Student: What is the starting design, and how does it sit on its target?

Tutor: It is a nanobody against the ribosomal processing cysteine protease Prp from unclassified Mycoplasmatales. Every structure and binding effect here is computed rather than measured.

Student: The target's sequence is: MTCLLYKLDKKNNFQCITIKGHANYTKTKKDIVCAAISAITNGTVNFLQLHYENDCKIYYQSANISIYPLNNNFECQLCLRLMFYQLENIANFYPDYLKISNTQIFERVT

The starting nanobody, numbered sequentially rather than by an antibody scheme, is: QVQLVESGGGLVQAGGSLRLSCAASERISSFYAMGWFRQAPGKEREFVAAIRWLRGYTDYADSVKGRFTISRDNNKNTISLQMNSLKPEDTAVYYCAAGKSGGNQRKEEYYDHWGQGTQVTVSS

Predicted complex (target, then binder):
């Protein structure tokens, strides 16, 4: 199961989005849902890295992608809202594959 | 502890309208979604409507679509259910619910907090 964790600021801008876990936790070789999640996530991340590298910081860790907006750039936030909406549709139709959670837990910097 | 308090229930003739309200003790922006469920006597509790906080995206049970409207008010920290063209089949206890998780928002398992319910009775 894939999890989308997000956090908003007071103005409803994304402070963080983390997409974590394997898309195929129940293992299917041709799982179209997991392919759709990967295409949406990687397409958005690749676009942000190419065009907005100074506005978003992206971290890859194992099976996790974390996106941290560095500012409230309108276009970066719009891309993240589009990605979120597309993933939200997948979670609505395929809840066994994607769970979305609004989190208030701050990641600690060590 | 999160508390949800419904209001606005009552008795109404068929074809009439009611507006339910749900007040939350916690900021509603801290949830992923809020919704309304209902339970008629002798029946299982069923989904009525949901609203997702960030997008304001709404979903409705087929039986109420076009007649009911869910909305939110950040300033009053409430959600509402406007119920128009009421039918006797809409008679039930209506529950407000809130959850931090999303997926199939028609399922009760995505809601962590529930109100005590408010009675809606629609006479013929």
């Amino acid at each position: 199961m894939t999890c989308l964790l997000y956090k908003l600021d007071k103005k409803n801008n994304f402070q963080c989005i983390t997409i974590k876990g394997h898309a195929n936790y129940t293992k299917t070789k041709k799982d179209i849902v997991c392919a759709a999640i990967s295409a949406i996530t990687n397409g958005t991340v690749n676009f942000l890295q190419l065009h907005y590298e100074n506005d978003c910081k992206i971290y890859y860790q194992s099976a996790n992608i974390s996106i941290y907006p560095l500012n409230n750039n309108f276009e970066c936030q719009l891309c993240l809202r589009l990605m979120f909406y597309q993933l939200e549709n997948i979670a609505n139709f395929y809840p066994d594959y994607l769970k979305i959670s609004n989190t208030q837990i701050f990641e600690r910097v060590t | 502890q999160v508390q949800l308090v419904e209001s606005g229930g009552g008795l109404v003739q068929a074809g009439g309208s009611l507006r339910l309200s749900c007040a939350a003790s916690e900021r509603i922006s801290s949830f992923y979604a809020m919704g309304w469920f209902r339970q008629a006597p002798g029946k299982e509790r069923e989904f009525v409507a949901a609203i997702r906080w960030l997008r304001g995206y709404t979903d409705y049970a087929d039986s109420v679509k076009g007649r009911f409207t869910i909305s939110r008010d950040n300033n009053k920290n409430t959600i509402s259910l406007q119920m128009n063209s009421l039918k006797p089949e809409d008679t039930a206890v209506y529950y407000c619910a809130a959850g931090k998780s999303g997926g199939n928002q028609r399922k009760e398992e995505y809601y962590d907090h529930w109100g005590q319910g408010t009675q809606v009775t629609v006479s013929s």

Which parts meet?

Tutor: The binder's CDR3 pairs backbone to backbone with a target strand at Ile100 and Asn102. CDR2 lies against the target helix carrying Phe84, Tyr85 and Glu88, while Tyr32 in CDR1 touches both helix and strand.

Student: What does Lys100Arg do? That binder lysine pairs through its backbone with target Asn102.

Tutor: Predicted binding stays about level. Arginine keeps the charge and the backbone bond, so the reference, our best design so far, remains the start.

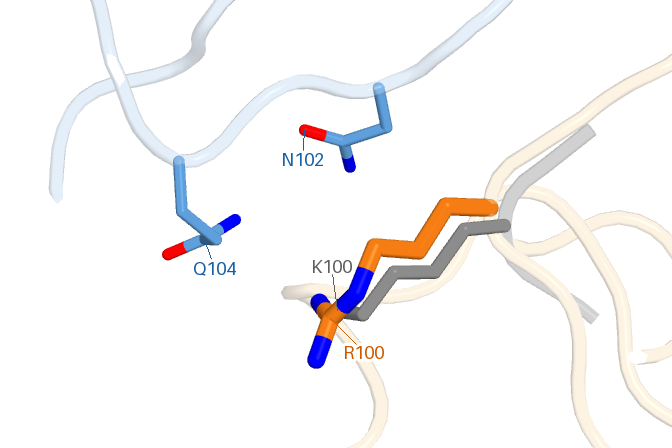
Lys100Arg beside target Asn102 and Gln104, with the old side chain gray, the new one orange and target residues blue. In every panel, a dashed line is a polar contact in that particular model; a bond that most other predictions lack is treated as absent in the text.

Student: And Gly102Trp with Asn104Val? The glycine's backbone bonds to target Ile100, and the asparagine rests on target Pro95.

Tutor: The pair is predicted to diminish binding sharply, and no reliable pose emerges. Tryptophan may crowd the strand pairing, though either edit could be responsible.

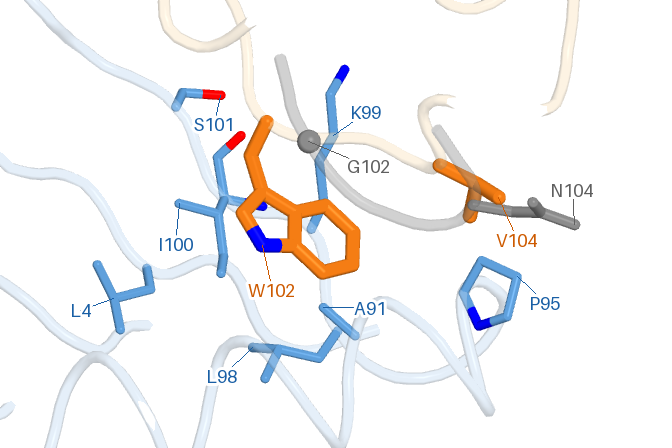
Gly102Trp and Asn104Val overlaid on the earlier pose, near target Pro95 and Ile100.

Student: What about Leu54Phe with Ser101Ala? The leucine sits among target Leu8, Phe14, Arg81 and Phe84, and the serine touches target Lys99.

Tutor: Expect them to hurt badly; the binder's placement becomes uncertain. A rigid ring might not fit leucine's greasy niche, but the edits aren't separated.

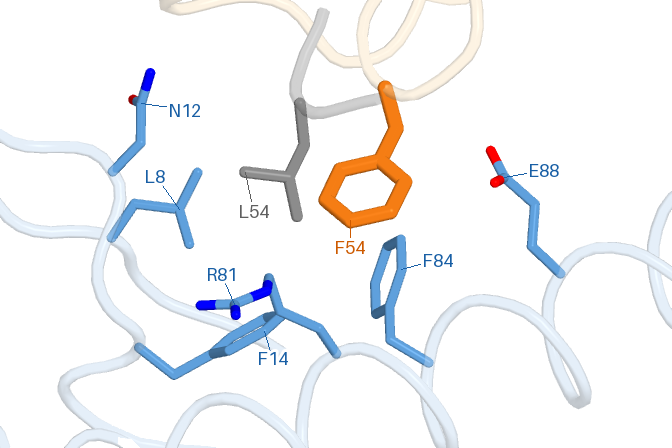
Leu54Phe among target Leu8, Phe14, Arg81 and Phe84.

Student: Suppose Arg55Thr accompanies Lys100Arg. Arg55 leans on target Tyr85, and Lys100 has its backbone bond.

Tutor: This is predicted to boost binding and becomes the reference. Thr55 nestles against target Phe84, Tyr85 and Glu88, hydrogen bonding to the glutamate, while Arg100 touches target Gln104. Binder Ser29 gains a bond to target Asn12, although binder Arg52 loses its salt bridge to Glu88. Since Lys100Arg alone was neutral, the compact, polar threonine probably drives the gain.

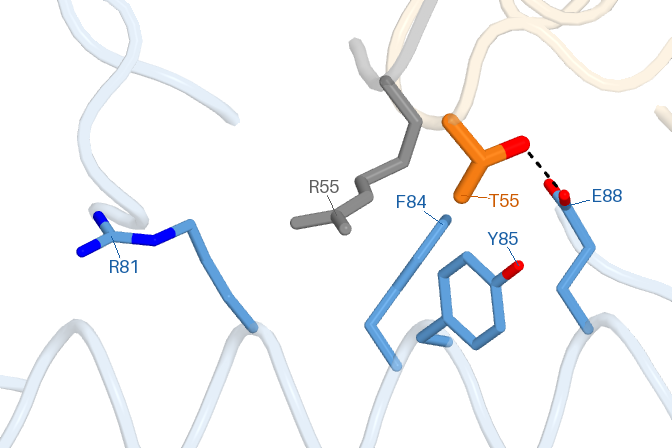
Arg55Thr against target Phe84, Tyr85 and Glu88.

Student: How do Arg52Tyr and Ser101Ala fare? Arg52 touches target Glu88 and bonds to Asn92, and binder Ser101 now bonds to the target's own Ser101.

Tutor: They are expected to hurt. Tyrosine preserves the arginine's contacts, but alanine merely rests on target Lys99, and the binder's Ser29 lets go of target Asn12. Losing the hydroxyl at 101 may be the cost.

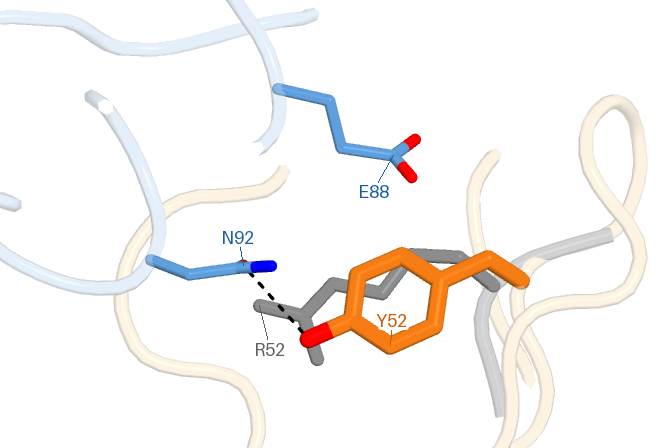
Arg52Tyr beside target Glu88 and Asn92.

Student: What happens with Ser29Asn? The serine bonds to target Asn12 and, by its backbone, to target Asn102.

Tutor: That is expected to help, and it joins the reference. Asparagine keeps those bonds and adds one to the backbone of target Asp9, probably because its amide reaches farther into that loop.

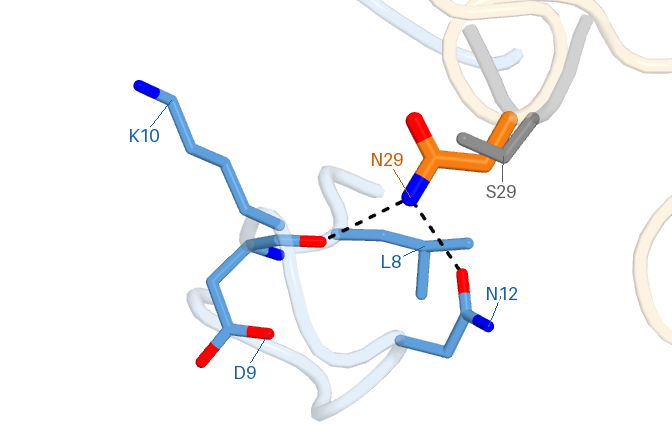
Ser29Asn beside target Asp9 and Asn12.

Student: And Ser101Glu, at the binder serine bonded to target Ser101?

Tutor: No real change in binding is predicted, so the serine stays. Glutamate trades that bond for a salt bridge with target Lys99, apparently an even exchange.

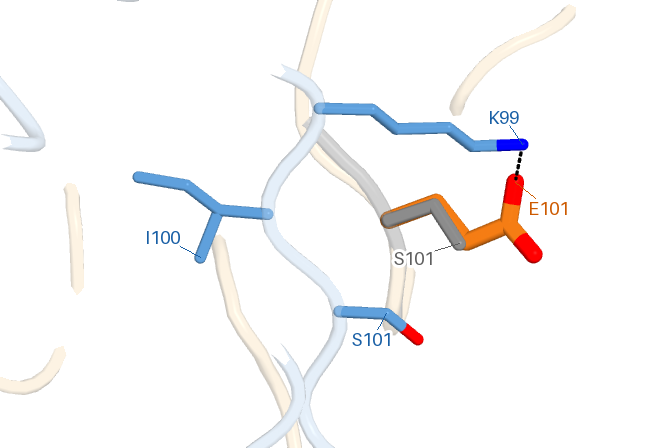
Ser101Glu near target Lys99 and Ser101.

Student: Take Asn29Ser with Arg52Gln. Asn29 holds target Asp9, Asn12 and Asn102, while Arg52 meets target Glu88 and Asn92.

Tutor: Binding is expected to hold steady, and the reference stands. Glutamine retains the arginine's contacts. Serine loses Asp9, but binder Arg27 picks up bonds to that backbone and Asn12, which may compensate.

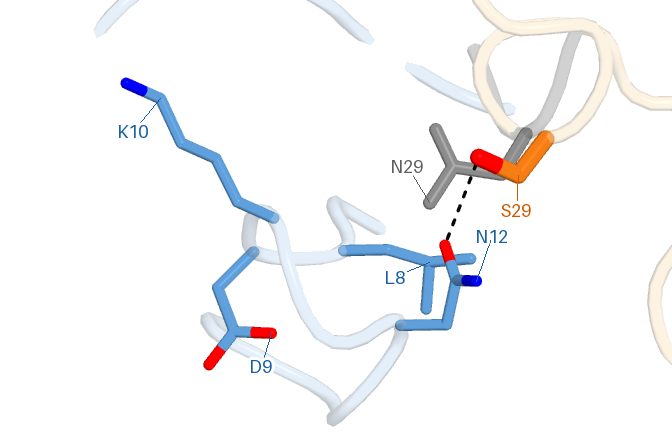
Asn29Ser beside target Asp9 and Asn12.

Student: What if Ser101Gly replaces the binder's partner for target Ser101?

Tutor: It is predicted to diminish binding. Glycine only grazes target Ile100 and Ser101. Unlike glutamate, it offers nothing for the lost bond, and it may also loosen the loop.

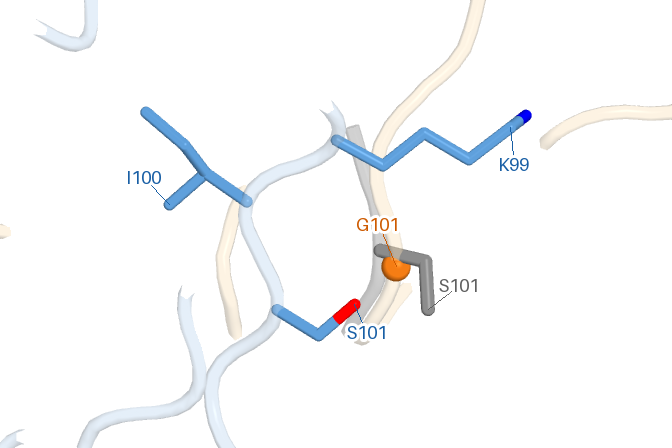
Ser101Gly near target Ile100 and Ser101.

Student: And Ser30Asp? That serine bonds to target Asn102 through its backbone.

Tutor: Aspartate is expected to hurt. The backbone bond survives, so the contacts don't explain why.

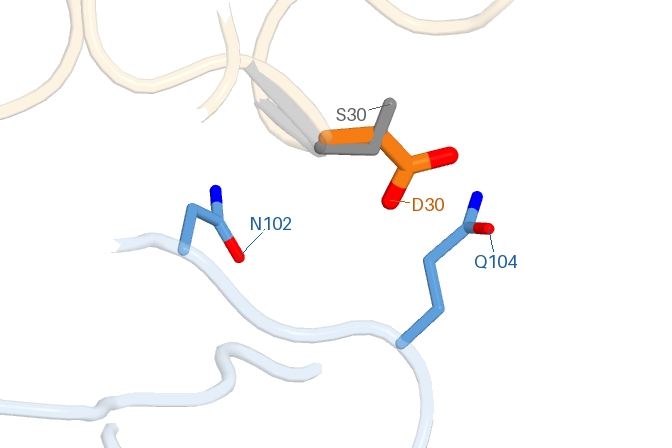
Ser30Asp near target Asn102 and Gln104.

Student: How about Ser30Met with Gly102Ser? Their backbones bond to target Asn102 and Ile100, respectively.

Tutor: Together they are predicted to diminish binding greatly, leaving no trustworthy pose. Methionine may be too bulky beside the strand, but this design can't apportion blame.

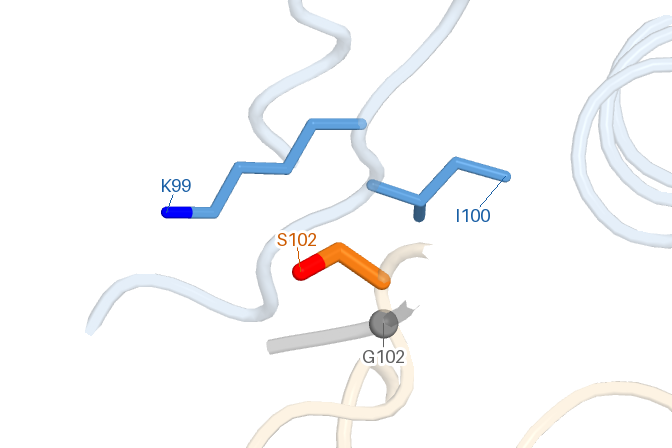
Gly102Ser overlaid on the earlier pose, near target Lys99 and Ile100.

Student: Consider Tyr32Trp with Thr55Ile. Tyr32 lies against target Tyr6, Glu88 and Ile100, Thr55 sits on the helix, and both hydrogen bond to Glu88.

Tutor: These are expected to hurt severely, and the docking becomes unreliable. Both edits remove a hydroxyl that served Glu88 and add bulk, either of which could matter.

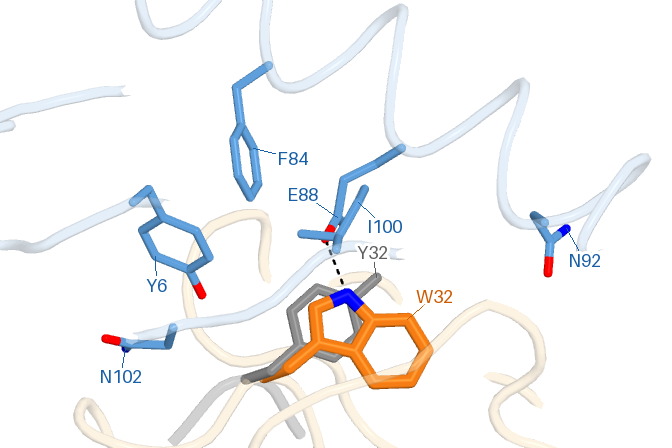
Tyr32Trp among target Tyr6, Phe84, Glu88 and Ile100.

Student: What of Ser30Ile with Tyr32Arg, changing the serine that holds target Asn102 and that same tyrosine?

Tutor: This combination is predicted to diminish binding steeply, with no dependable pose. Arginine could in principle pair with Glu88, but may replace the ring's packing poorly. The branched isoleucine is also suspect.

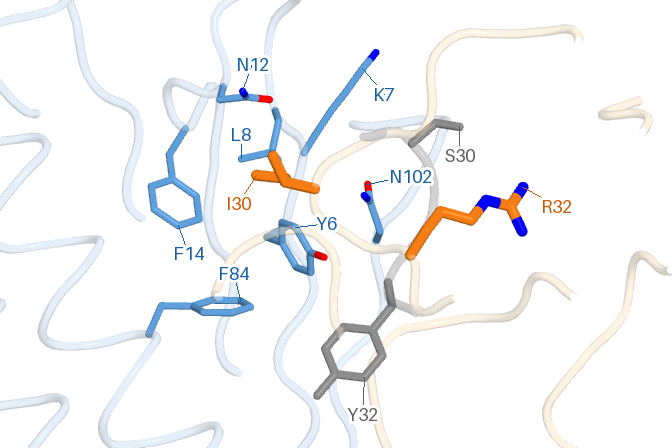
Tyr32Arg and Ser30Ile overlaid on the earlier pose, near target Tyr6, Phe84 and Asn102.

Student: And Tyr32Lys with Gly102Pro? Both old residues contact target Ile100, the glycine through its backbone.

Tutor: They are expected to hurt greatly, and the complex can't be placed with confidence. Lysine lacks the ring, and proline lacks the backbone NH used in strand pairing; either might be enough.

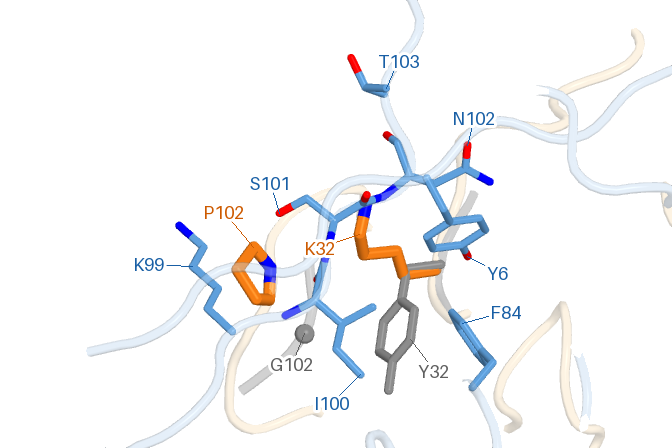
Tyr32Lys and Gly102Pro overlaid on the earlier pose, near target Tyr6 and Ile100.

Student: What does Arg52Tyr do alone, where arginine touches target Glu88 and bonds to Asn92?

Tutor: It leaves predicted binding essentially unchanged and isn't kept. Tyrosine contacts both residues and still bonds to Asn92. That points to Ser101Ala as the trouble in their earlier pairing, although the reference has since changed.

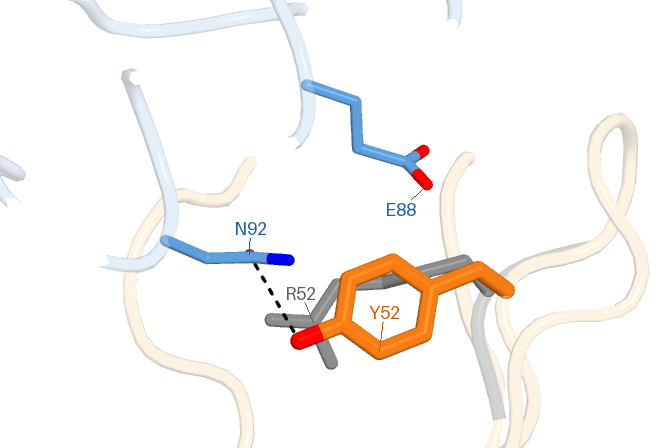
Arg52Tyr beside target Glu88 and Asn92.

Student: How about Tyr57Arg with Asp112Glu? Tyr57 rests on target Asn92, and Asp112 has no lasting target contact.

Tutor: The pair is predicted to boost binding, and both enter the reference. Arg57 lies against target Tyr85, forms a salt bridge with Glu88 and bonds to Asn89. Glu112 makes no steady contact either, so arginine's fit to this polar, acidic patch is the likelier cause, though it isn't isolated.

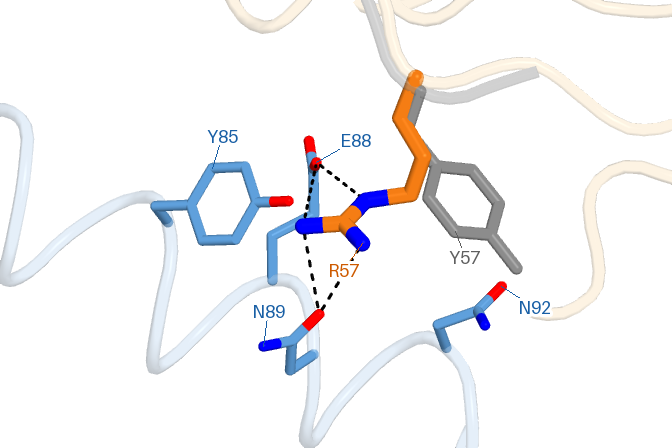
Tyr57Arg near target Tyr85, Glu88, Asn89 and Asn92.

Student: And Asn29Leu with Phe31Leu? Both backbones bond to target Asn102, and Asn29 also holds target Asp9 and Asn12.

Tutor: Expect these to hurt a great deal; no convincing pose remains. Leucine's side chain cannot make the asparagine's hydrogen bonds, and losing Phe31 might also reshape CDR1.

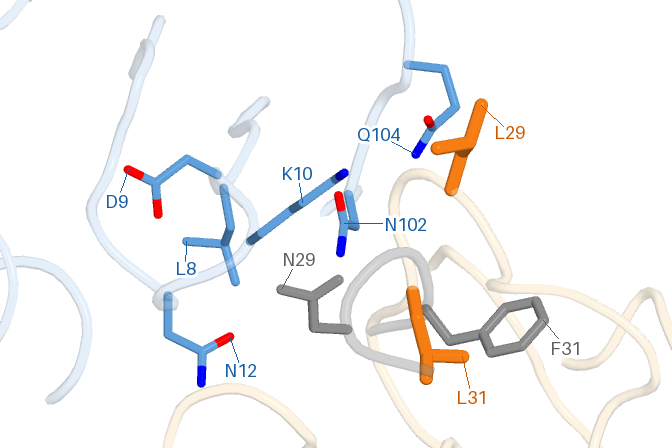
Asn29Leu and Phe31Leu overlaid on the earlier pose, near target Asp9, Asn12 and Asn102.

Student: What about Arg27Lys with Tyr32Pro? Arg27 touches target Lys10, and Tyr32 sits among target Tyr6, Phe84, Glu88 and Ile100.

Tutor: They are predicted to diminish binding drastically, leaving the pose unresolved. Lysine is a mild substitution, so I suspect proline, which removes both ring and hydroxyl and constrains the backbone.

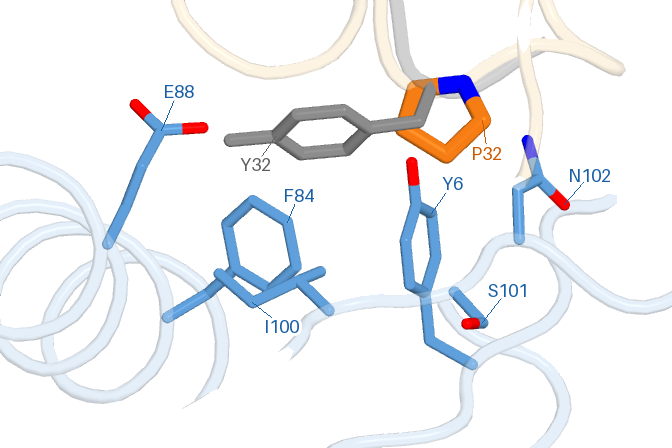
Tyr32Pro overlaid on the earlier pose, among target Tyr6, Phe84, Glu88 and Ile100.

Student: And Trp53Ile with Gly102Ser? The tryptophan just brushes target Asn12, and the glycine pairs with target Ile100.

Tutor: This design is expected to help and becomes the reference. Ile53 has no stable target contact. Ser102 keeps the strand pairing, adds a bond to Ile100's backbone and packs against that residue, while binder Asn29 now touches target Leu8. A small hydroxyl side chain seems to suit the strand edge, though Ile53 may contribute. It also suggests that Ser30Met was the earlier problem.

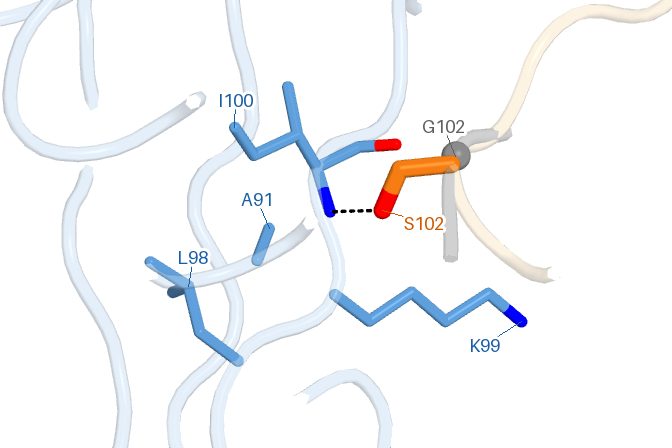
Gly102Ser beside target Lys99 and Ile100.

Student: Which design is best overall?

Tutor: That one, carrying Ser29Asn, Trp53Ile, Arg55Thr, Tyr57Arg, Lys100Arg, Gly102Ser and Asp112Glu. It is predicted to boost binding greatly over the start, with a confidently modelled interface. Its Arg57 retains the bond to target Asn89, but not the salt bridge.

Its sequence is: QVQLVESGGGLVQAGGSLRLSCAASERINSFYAMGWFRQAPGKEREFVAAIRILTGRTDYADSVKGRFTISRDNNKNTISLQMNSLKPEDTAVYYCAAGRSSGNQRKEEYYEHWGQGTQVTVSS

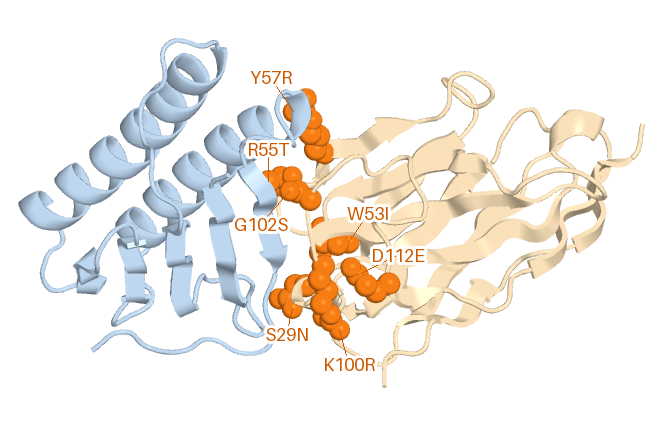
The final complex, with the target pale blue, the binder pale orange and side chains that differ from the start as orange spheres.

Student: So what does this target want from a binder?

Tutor: The predictions favor backbone bonds from binder positions 29 to 31 and 100 to target Asn102, and from 102 to target Ile100. Serine suits 30 and 102, while 101 prefers a polar partner for the strand, serine or glutamate. Asparagine at 29 holds the target's Asp9 and Asn12 loop.

Along the helix, they favor Tyr32 and Thr55 offering hydroxyls to target Glu88, Leu54 against target Leu8, Phe14 and Phe84, and Arg57 reaching target Asn89. Position 52 accepts arginine, tyrosine or glutamine, each bonding to target Asn92.

They disfavor aspartate at 30 and glycine, probably also alanine, at 101. With less certainty, because these edits came in pairs, they warn against replacing Tyr32, greasy side chains at 29, 30 or 55, phenylalanine at 54, and tryptophan or proline at 102.